Engineer: The binder covers a patch of strands, loops and helical residues on a bacterial plasmid stabilisation system protein. It is an antibody Fv, numbered sequentially along each chain. Its residues are marked HC for heavy chain or LC for light chain, and unmarked residues are the target's.

Target: MYQIRILDEATNELSRLDKTVAKQIAKRITWLAENFDNIRPEPLSANLAGFYKLRVGDYRVVYEVFDTERCLIIHKIGHRREVYR

Starting design: VH: QVQLVQSGAEVKKPGSSVKVSCKASGYTFTDYSLSWVRQAPGQGLEWMGRIIPIIGTANYAQKFQGRVTITADKSTSTAYMELSSLRSEDTAVYYCARVLGLPGSRFALGYWGQGTTVTVSS VL: QSVLTQPPSASGTPGQRVTISCSGSSSNIVIFKVNWYQQLPGTAPKLLIYDNSNRPRGVPDRFSGSKSGTSASLAISGLQSEDEADYYCAALDLNLLSLVFGGGIKLTVL

In silico complex, binder last:
């Protein structure tokens, strides 16, 4: 099981979401940590090593993976139209 | 070829702010993170933070949290570092540096700008 | 008081092998890969070794890197006068979530 660390910007973004959406995203992040060994994560960009995105409905969770530490660092949470600014 | 060209030298008074630019060329700007590293006279290298241009998110070293803002303009392939509440100890050469970006290294700074001297004096 | 500790200076004579050290901890060097930078006077740093032991294009094979436990080493064989420079180790630190540099070591070629 991977450990989750949520950076301040992502924490703030999550806190500003509707409570139902925030709960769905939190469940998906937990699922990601529990299942990371068994999934093929979606790269954020073809050449940006170590960064991935998790799709939750119309929302995106951008995270960075540290395999040796078994740690997922959550960088950004936002609507798909706004996560690429 | 990959190039990082920085803005020119600055002389600032204590309490003011400085904004240094780093214009990138020779690669797809949004594919790589870009770091800022400073070096005070006669001192070592100090990582200040990085920008991840595709999402516009920056990460900062704790020492600079609250005083530094790192941004990127994807339309001009330019990164910026702004340091506020300047003190004399902020006198340094400020470098932008891009990660090598190949598999295996995400914090190896393979490409460096020429450096920008910022002098903070009364 | 760098997170990564390097001696302040080292010296060698042309043709010799010199080893430059870097000491860290379980939150950095043990778990993350070490990079090395060379800085000639008045110039920007140059990546010399990445991911513990790999050389970028253009770096001679007389430069080699290694790590063991909490320590990393840069070895320079066949020392040349142009190797006189400052050398920095660097690694990510998990507790700080930051890239950390050693304090630097000034290599003098006698």
């Amino acid at each position: 099981m991977y450990q989750i660390r949520i950076l301040d910007e992502a924490t703030n973004e999550l806190s500003r979401l509707d409570k139902t959406v925030a709960k769905q995203i939190a469940k998906r992040i937990t699922w990601l940590a529990e299942n990371f060994d068994n999934i093929r994560p979606e790269p954020l960009s073809a050449n940006l090593a170590g960064f991935y995105k998790l799709r939750v409905g119309d929302y995106r969770v951008v995270y960075e993976v540290f395999d040796t530490e078994r740690c997922l660092i959550i960088h950004k949470i936002g609507h798909r139209r706004e996560v690429y600014r | 070829q990959v190039q990082l060209v920085q803005s020119g030298a600055e002389v600032k008074k204590p309490g003011s702010s400085v904004k240094v630019s780093c214009k990138a060329s020779g690669y797809t700007f949004t594919d790589y993170s870009l770091s800022w590293v400073r070096q005070a006279p006669g001192q070592g290298l100090e990582w200040m933070g990085r920008i991840i241009p595709i999402i516009g998110t920056a990460n900062y070293a704790q020492k600079f949290q609250g005083r530094v803002t790192i941004t990127a303009d994807k339309s001009t392939s330019t990164a910026y570092m702004e340091l506020s509440s300047l003190r004399s100890e902020d006198t340094a050469v400020y470098y932008c540096a891009r990660v090598l970006g190949l598999p295996g290294s995400r914090f190896a700074l393979g490409y460096w700008g020429q450096g920008t001297t910022v002098t903070v004096s009364s | 008081q760098s997170v990564l500790t390097q001696p302040p200076s080292a010296s060698g004579t042309p043709g010799q092998r010199v080893t430059i050290s870097c000491s860290g901890s379980s939150s950095n060097i043990v778990i993350f890969k070490v990079n090395w930078y060379q800085q000639l006077p008045g110039t920007a740093p140059k990546l010399l070794i990445y991911d513990n032991s790999n050389r970028p294009r253009g770096v001679p094979d007389r430069f080699s890197g290694s790590k063991s436990g909490t320590s990393a080493s840069l070895a320079i064989s066949g020392l040349q006068s142009e190797d006189e420079a400052d050398y920095y180790c660097a690694a990510l630190d998990l507790n700080l979530l930051s890239l950390v540099f050693g304090g630097g070591i000034k290599l003098t070629v006698l």

Analyst: The structures and binding effects, however believable, are computed rather than measured.

Engineer: Does HC R50Y make this binder stickier?

Analyst: No, it is predicted to be far less sticky. HC Arg50 forms a salt bridge with Glu64, which tyrosine cannot replace. That is a likely cause, though the mutant cannot be placed reliably. The starting design remains the template.

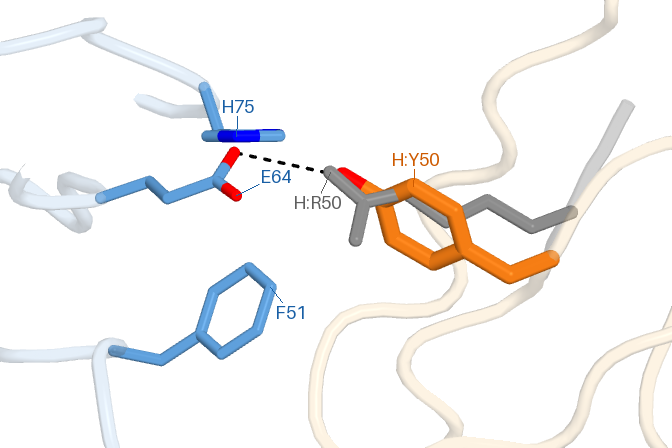
HC R50Y, old side chain gray and new orange, with the target's Phe51, Glu64 and His75 in blue. The close-ups each come from a single predicted structure, whose polar contacts are dashed; some don't hold up in repeat predictions, and the text doesn't count them.

Engineer: Would HC Y32R/S33D/T57L be expected to bind less well than the template?

Analyst: No, comparable binding is expected. All three positions start with only glancing contact. HC Arg32 now hydrogen-bonds to the Asn47 backbone, HC Asp33 meets Phe51, and HC Leu57 meets His75. Repulsion between the aspartate and Glu64, plus contacts lost elsewhere, may cancel these gains. The template stays.

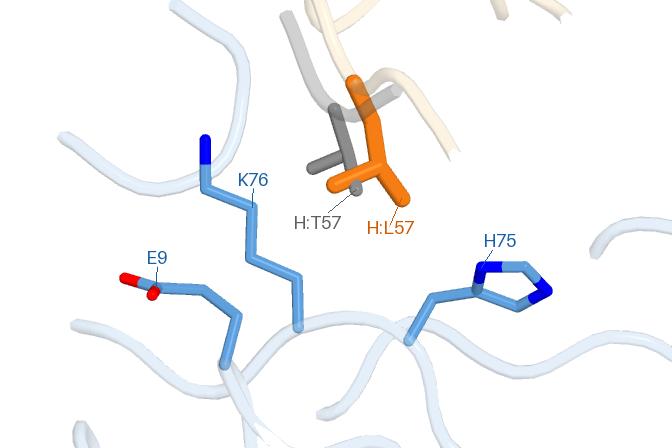
HC T57L with Glu9, His75 and Lys76.

Engineer: What happens if we go with HC T57V?

Analyst: Predicted binding improves, and this becomes the template. HC Thr57 only grazes the target, whereas valine rests against Lys76. Replacing a hydroxyl with a methyl probably suits that lysine's hydrocarbon stem.

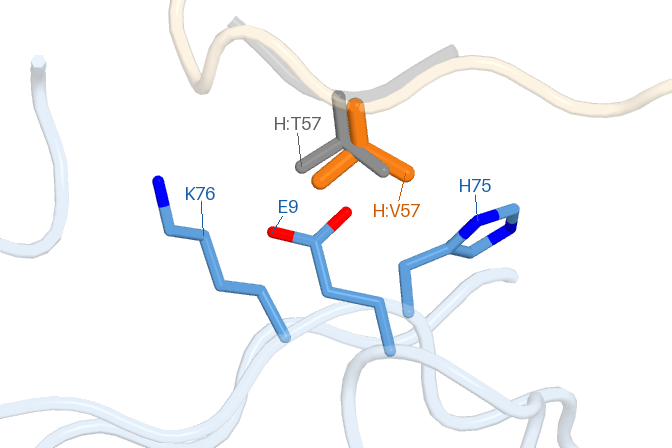
HC T57V with Glu9, His75 and Lys76.

Engineer: Will HC I54F let the binder engage more strongly?

Analyst: No, less strongly in the prediction, so HC Ile54 stays. Phenylalanine reaches Leu44, Ser45 and Leu48 but gives up Tyr84, apparently a poor trade.

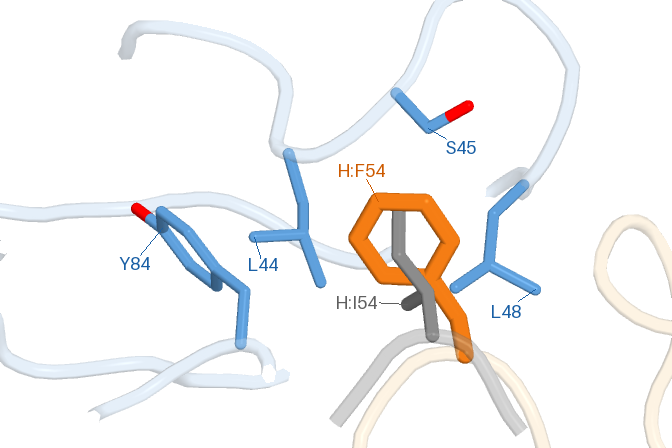
HC I54F with Leu44, Ser45, Leu48 and Tyr84.

Engineer: Tell me if HC S33V with LC L94F/N95S compromises binding.

Analyst: It doesn't; predicted binding strengthens greatly, and all three mutations enter the template. HC Val33 sits against Phe51, where serine merely brushed Leu48. LC Phe94 loses leucine's backbone hydrogen bond to Arg5, keeps Glu69, and adds Phe66 and Cys71. LC Ser95 drops a faint contact with Arg5. Burying more nonpolar surface may explain the gain, but no single mutation can take the credit.

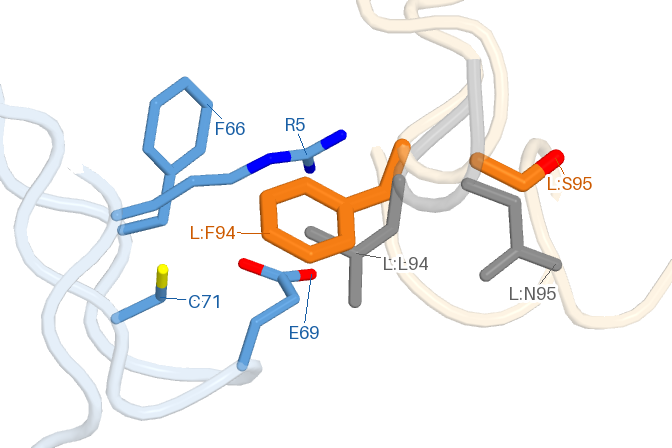
LC L94F/N95S with Arg5, Phe66, Glu69 and Cys71.

Engineer: Classify binding after HC I52V/L102D/R106I as increased, decreased or unchanged.

Analyst: Sharply decreased, by prediction, so the template stands. HC Val52 keeps Phe51 but loses His75, and HC Asp102 loses a marginal touch on Ala49. HC Ile106 retains only Ala49, giving up Gly50, the Glu64 salt bridge and a hydrogen bond to the Val65 backbone. Those polar losses are plausible culprits, though the mutations aren't separated here.

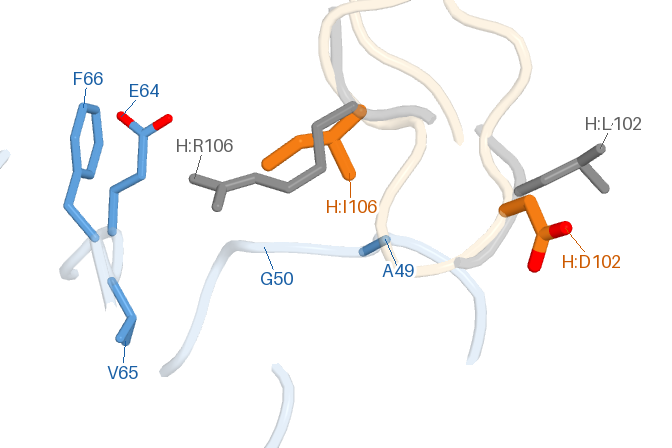
HC L102D/R106I with Ala49, Gly50, Glu64 and Val65.

Engineer: Does HC I55Y make the binder stickier?

Analyst: No, it is modelled as much less sticky, and HC Ile55 stays. Tyrosine keeps Val62 and reaches Leu44 and Val83, but loses both packing and a backbone hydrogen bond with Lys76. Neighboring contacts with His75 and Tyr84 also go, suggesting that the ring displaces the loop.

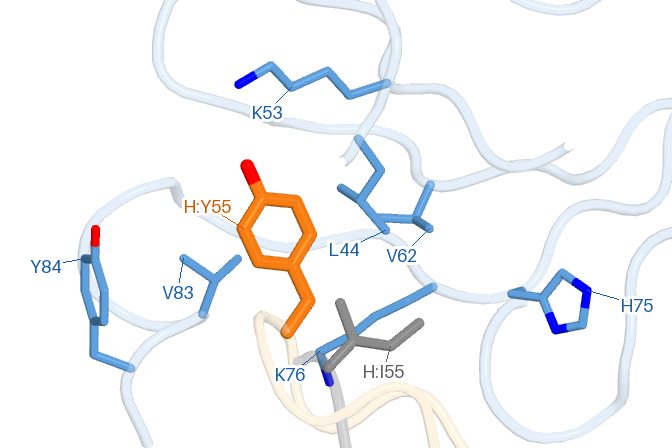
HC I55Y with Leu44, Val62, Lys76 and Val83.

Engineer: Would one expect LC F32S to bind less well than the template?

Analyst: No, better binding is expected, and it becomes the template. LC Phe32 lies against Phe66 and Glu69, while serine only skims Glu69. The contacts don't explain the gain.

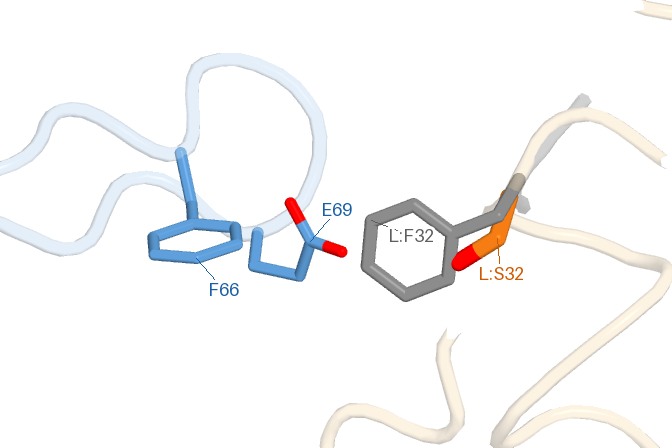
LC F32S with Phe66 and Glu69.

Engineer: What happens with LC F94V?

Analyst: Predicted binding gets weaker, so LC Phe94 stays. Valine keeps Glu69 and makes a backbone hydrogen bond to Arg5, but the lost packing against Phe66 and Cys71 seems to go uncompensated.

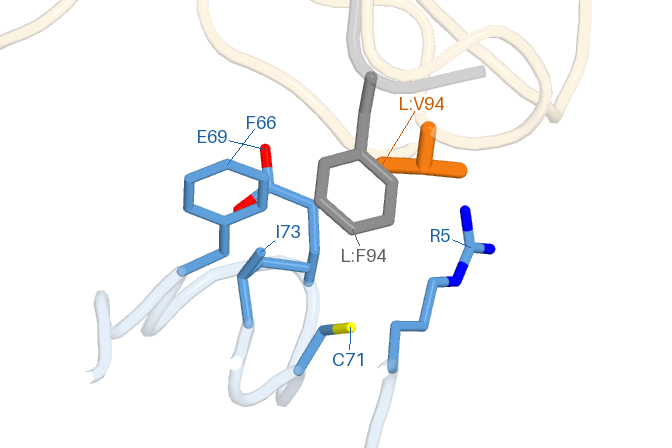
LC F94V with Arg5, Phe66, Glu69 and Cys71.

Engineer: Will LC F94K let it engage more strongly?

Analyst: No, about as strongly in the model, and the template is kept. Lysine holds none of the ring's contacts. However, LC Leu96 takes up Phe66 and Glu69, and LC Ser95 gains a backbone hydrogen bond to Arg5, so the neighbors may compensate.

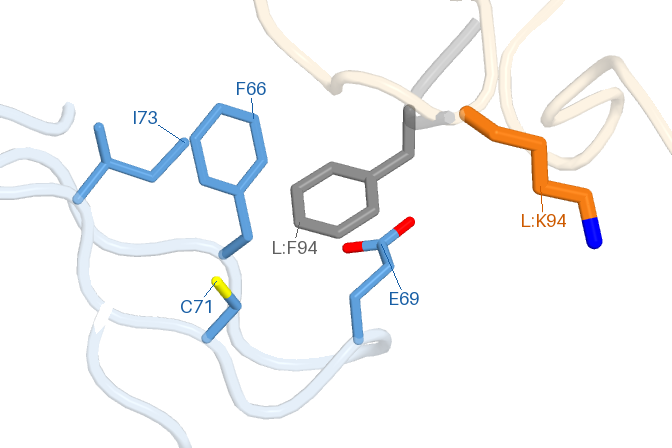
LC F94K with Phe66, Glu69 and Cys71.

Engineer: Tell me if HC R50N/L102F/F107L compromises binding.

Analyst: Yes, predicted binding is badly compromised, and none is kept. HC Phe102 still grazes Ala49 and HC Leu107 still meets Phe66, but HC Asn50 loses the Glu64 salt bridge. HC Asp31 also loses its hydrogen bonds to Ser45 and Asn47. Given HC R50Y, the missing arginine is the leading suspect.

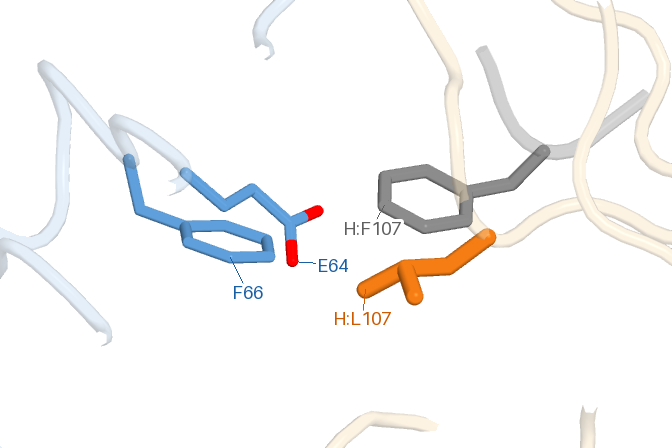
HC F107L with Glu64 and Phe66.

Engineer: Classify the effect of LC L92F on binding.

Analyst: Essentially unchanged, as computed. Both side chains lie against Phe66, so the ring appears to add nothing, and leucine stays.

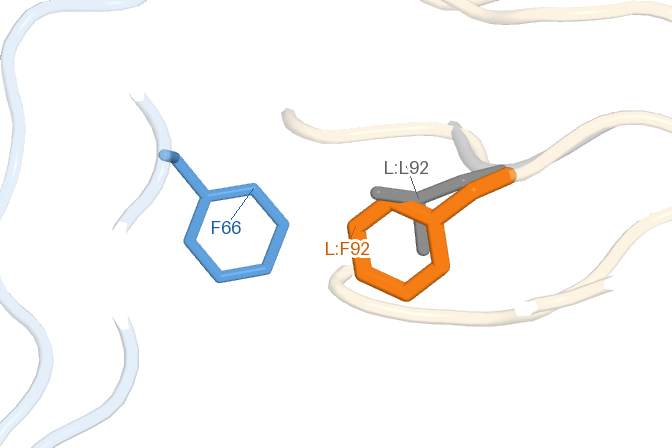
LC L92F with Phe66.

Engineer: Does HC L102A make it stickier?

Analyst: No, it is predicted to be about equally sticky. HC Leu102 hardly reaches Ala49 and alanine makes no lasting contact, so there is probably little to lose. The template stays.

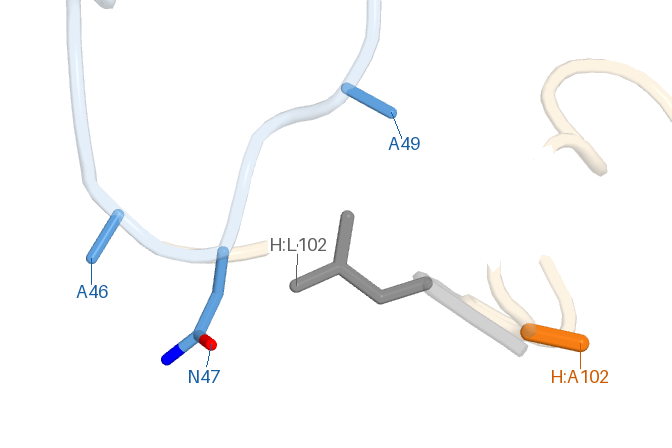
HC L102A with Ala46, Asn47 and Ala49.

Engineer: Would HC R106I alone be expected to bind less well than the template?

Analyst: Yes, it is predicted to bind less well, so HC Arg106 stays. Isoleucine trades packing at Ala49 and Gly50 for Glu64 and Phe66. It cannot form the salt bridge or the hydrogen bond to Val65, which suggests that nonpolar contact is no substitute here.

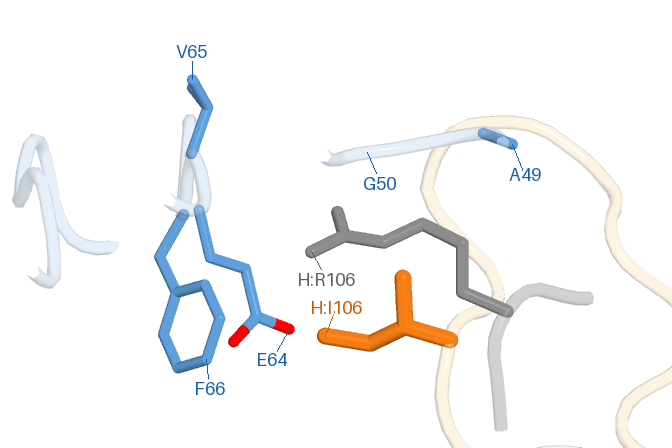
HC R106I with Ala49, Gly50, Glu64, Val65 and Phe66.

Engineer: What happens if we go with HC R106W?

Analyst: Modelled binding gets far weaker, and the template stands. Tryptophan loses all of arginine's contacts and settles into no others, perhaps explaining why it costs more than isoleucine.

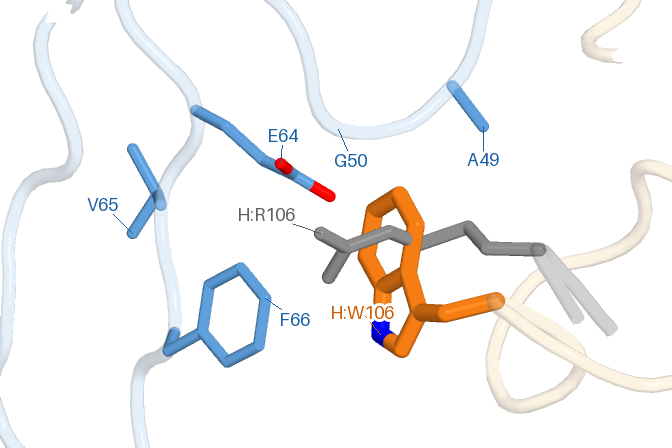
HC R106W with Ala49, Gly50, Glu64 and Val65.

Engineer: Will LC I31L let it engage more strongly?

Analyst: No, about as strongly by prediction, so LC Ile31 stays. Leucine keeps Glu69 and loses Thr68, which therefore looks like a minor contact.

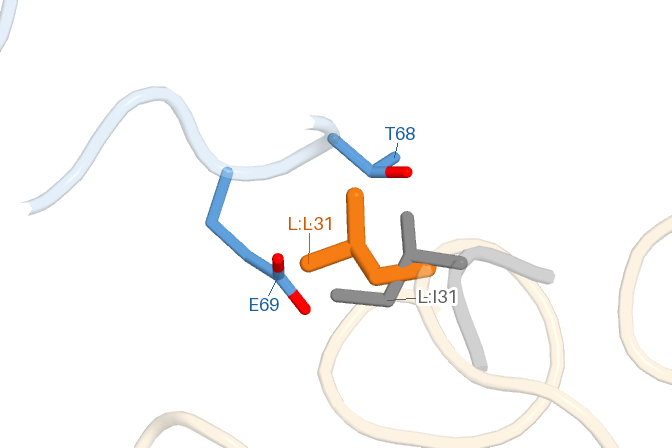
LC I31L with Thr68 and Glu69.

Engineer: Tell me if HC I54W compromises binding.

Analyst: Yes, predicted binding is compromised, and the template is kept. HC Ile54 here touches Leu44 and Tyr84. Like phenylalanine, tryptophan lies along Leu44, Ser45 and Leu48 and leaves Tyr84, so large rings seem to fit this spot less well.

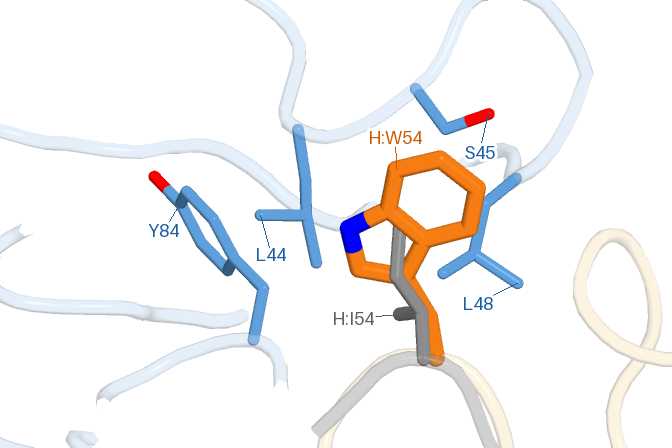
HC I54W with Leu44, Ser45, Leu48 and Tyr84.

Engineer: Which design is best overall?

Analyst: The one carrying HC S33V/T57V and LC F32S/L94F/N95S. It is predicted to bind far better than the start, with a confidently modelled interface.

Final design: VH: QVQLVQSGAEVKKPGSSVKVSCKASGYTFTDYVLSWVRQAPGQGLEWMGRIIPIIGVANYAQKFQGRVTITADKSTSTAYMELSSLRSEDTAVYYCARVLGLPGSRFALGYWGQGTTVTVSS VL: QSVLTQPPSASGTPGQRVTISCSGSSSNIVISKVNWYQQLPGTAPKLLIYDNSNRPRGVPDRFSGSKSGTSASLAISGLQSEDEADYYCAALDFSLLSLVFGGGIKLTVL

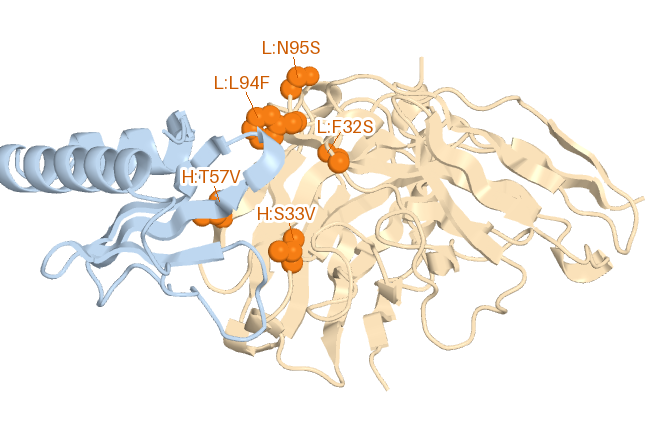
The final complex, target pale blue and binder pale orange, with side chains that differ from the start as orange spheres.

Engineer: What does this target want from a binder?

Analyst: The predictions favor HC Arg50 and HC Arg106, both paired with Glu64; every design that replaces either fares worse. They also favor compact, branched nonpolar side chains: HC Val33 and HC Ile52 on Phe51, HC Ile54 on Leu44 and Tyr84, HC Ile55 on Val62 and Lys76, and HC Val57 on Lys76. HC Asp31 adds hydrogen bonds to Ser45 and Asn47.

Phe66 is covered by HC Phe107, LC Leu92 and LC Phe94, while serine is preferred to phenylalanine at LC position 32. HC Val33 and LC Phe94 arrive in a combined gain, and lysine does about as well as the latter. The mutations tried singly at HC position 102 and LC positions 31 and 92 matter little.

For predicted binding, avoid removing either arginine, placing aromatic rings at HC positions 54 or 55, or using valine at LC position 94.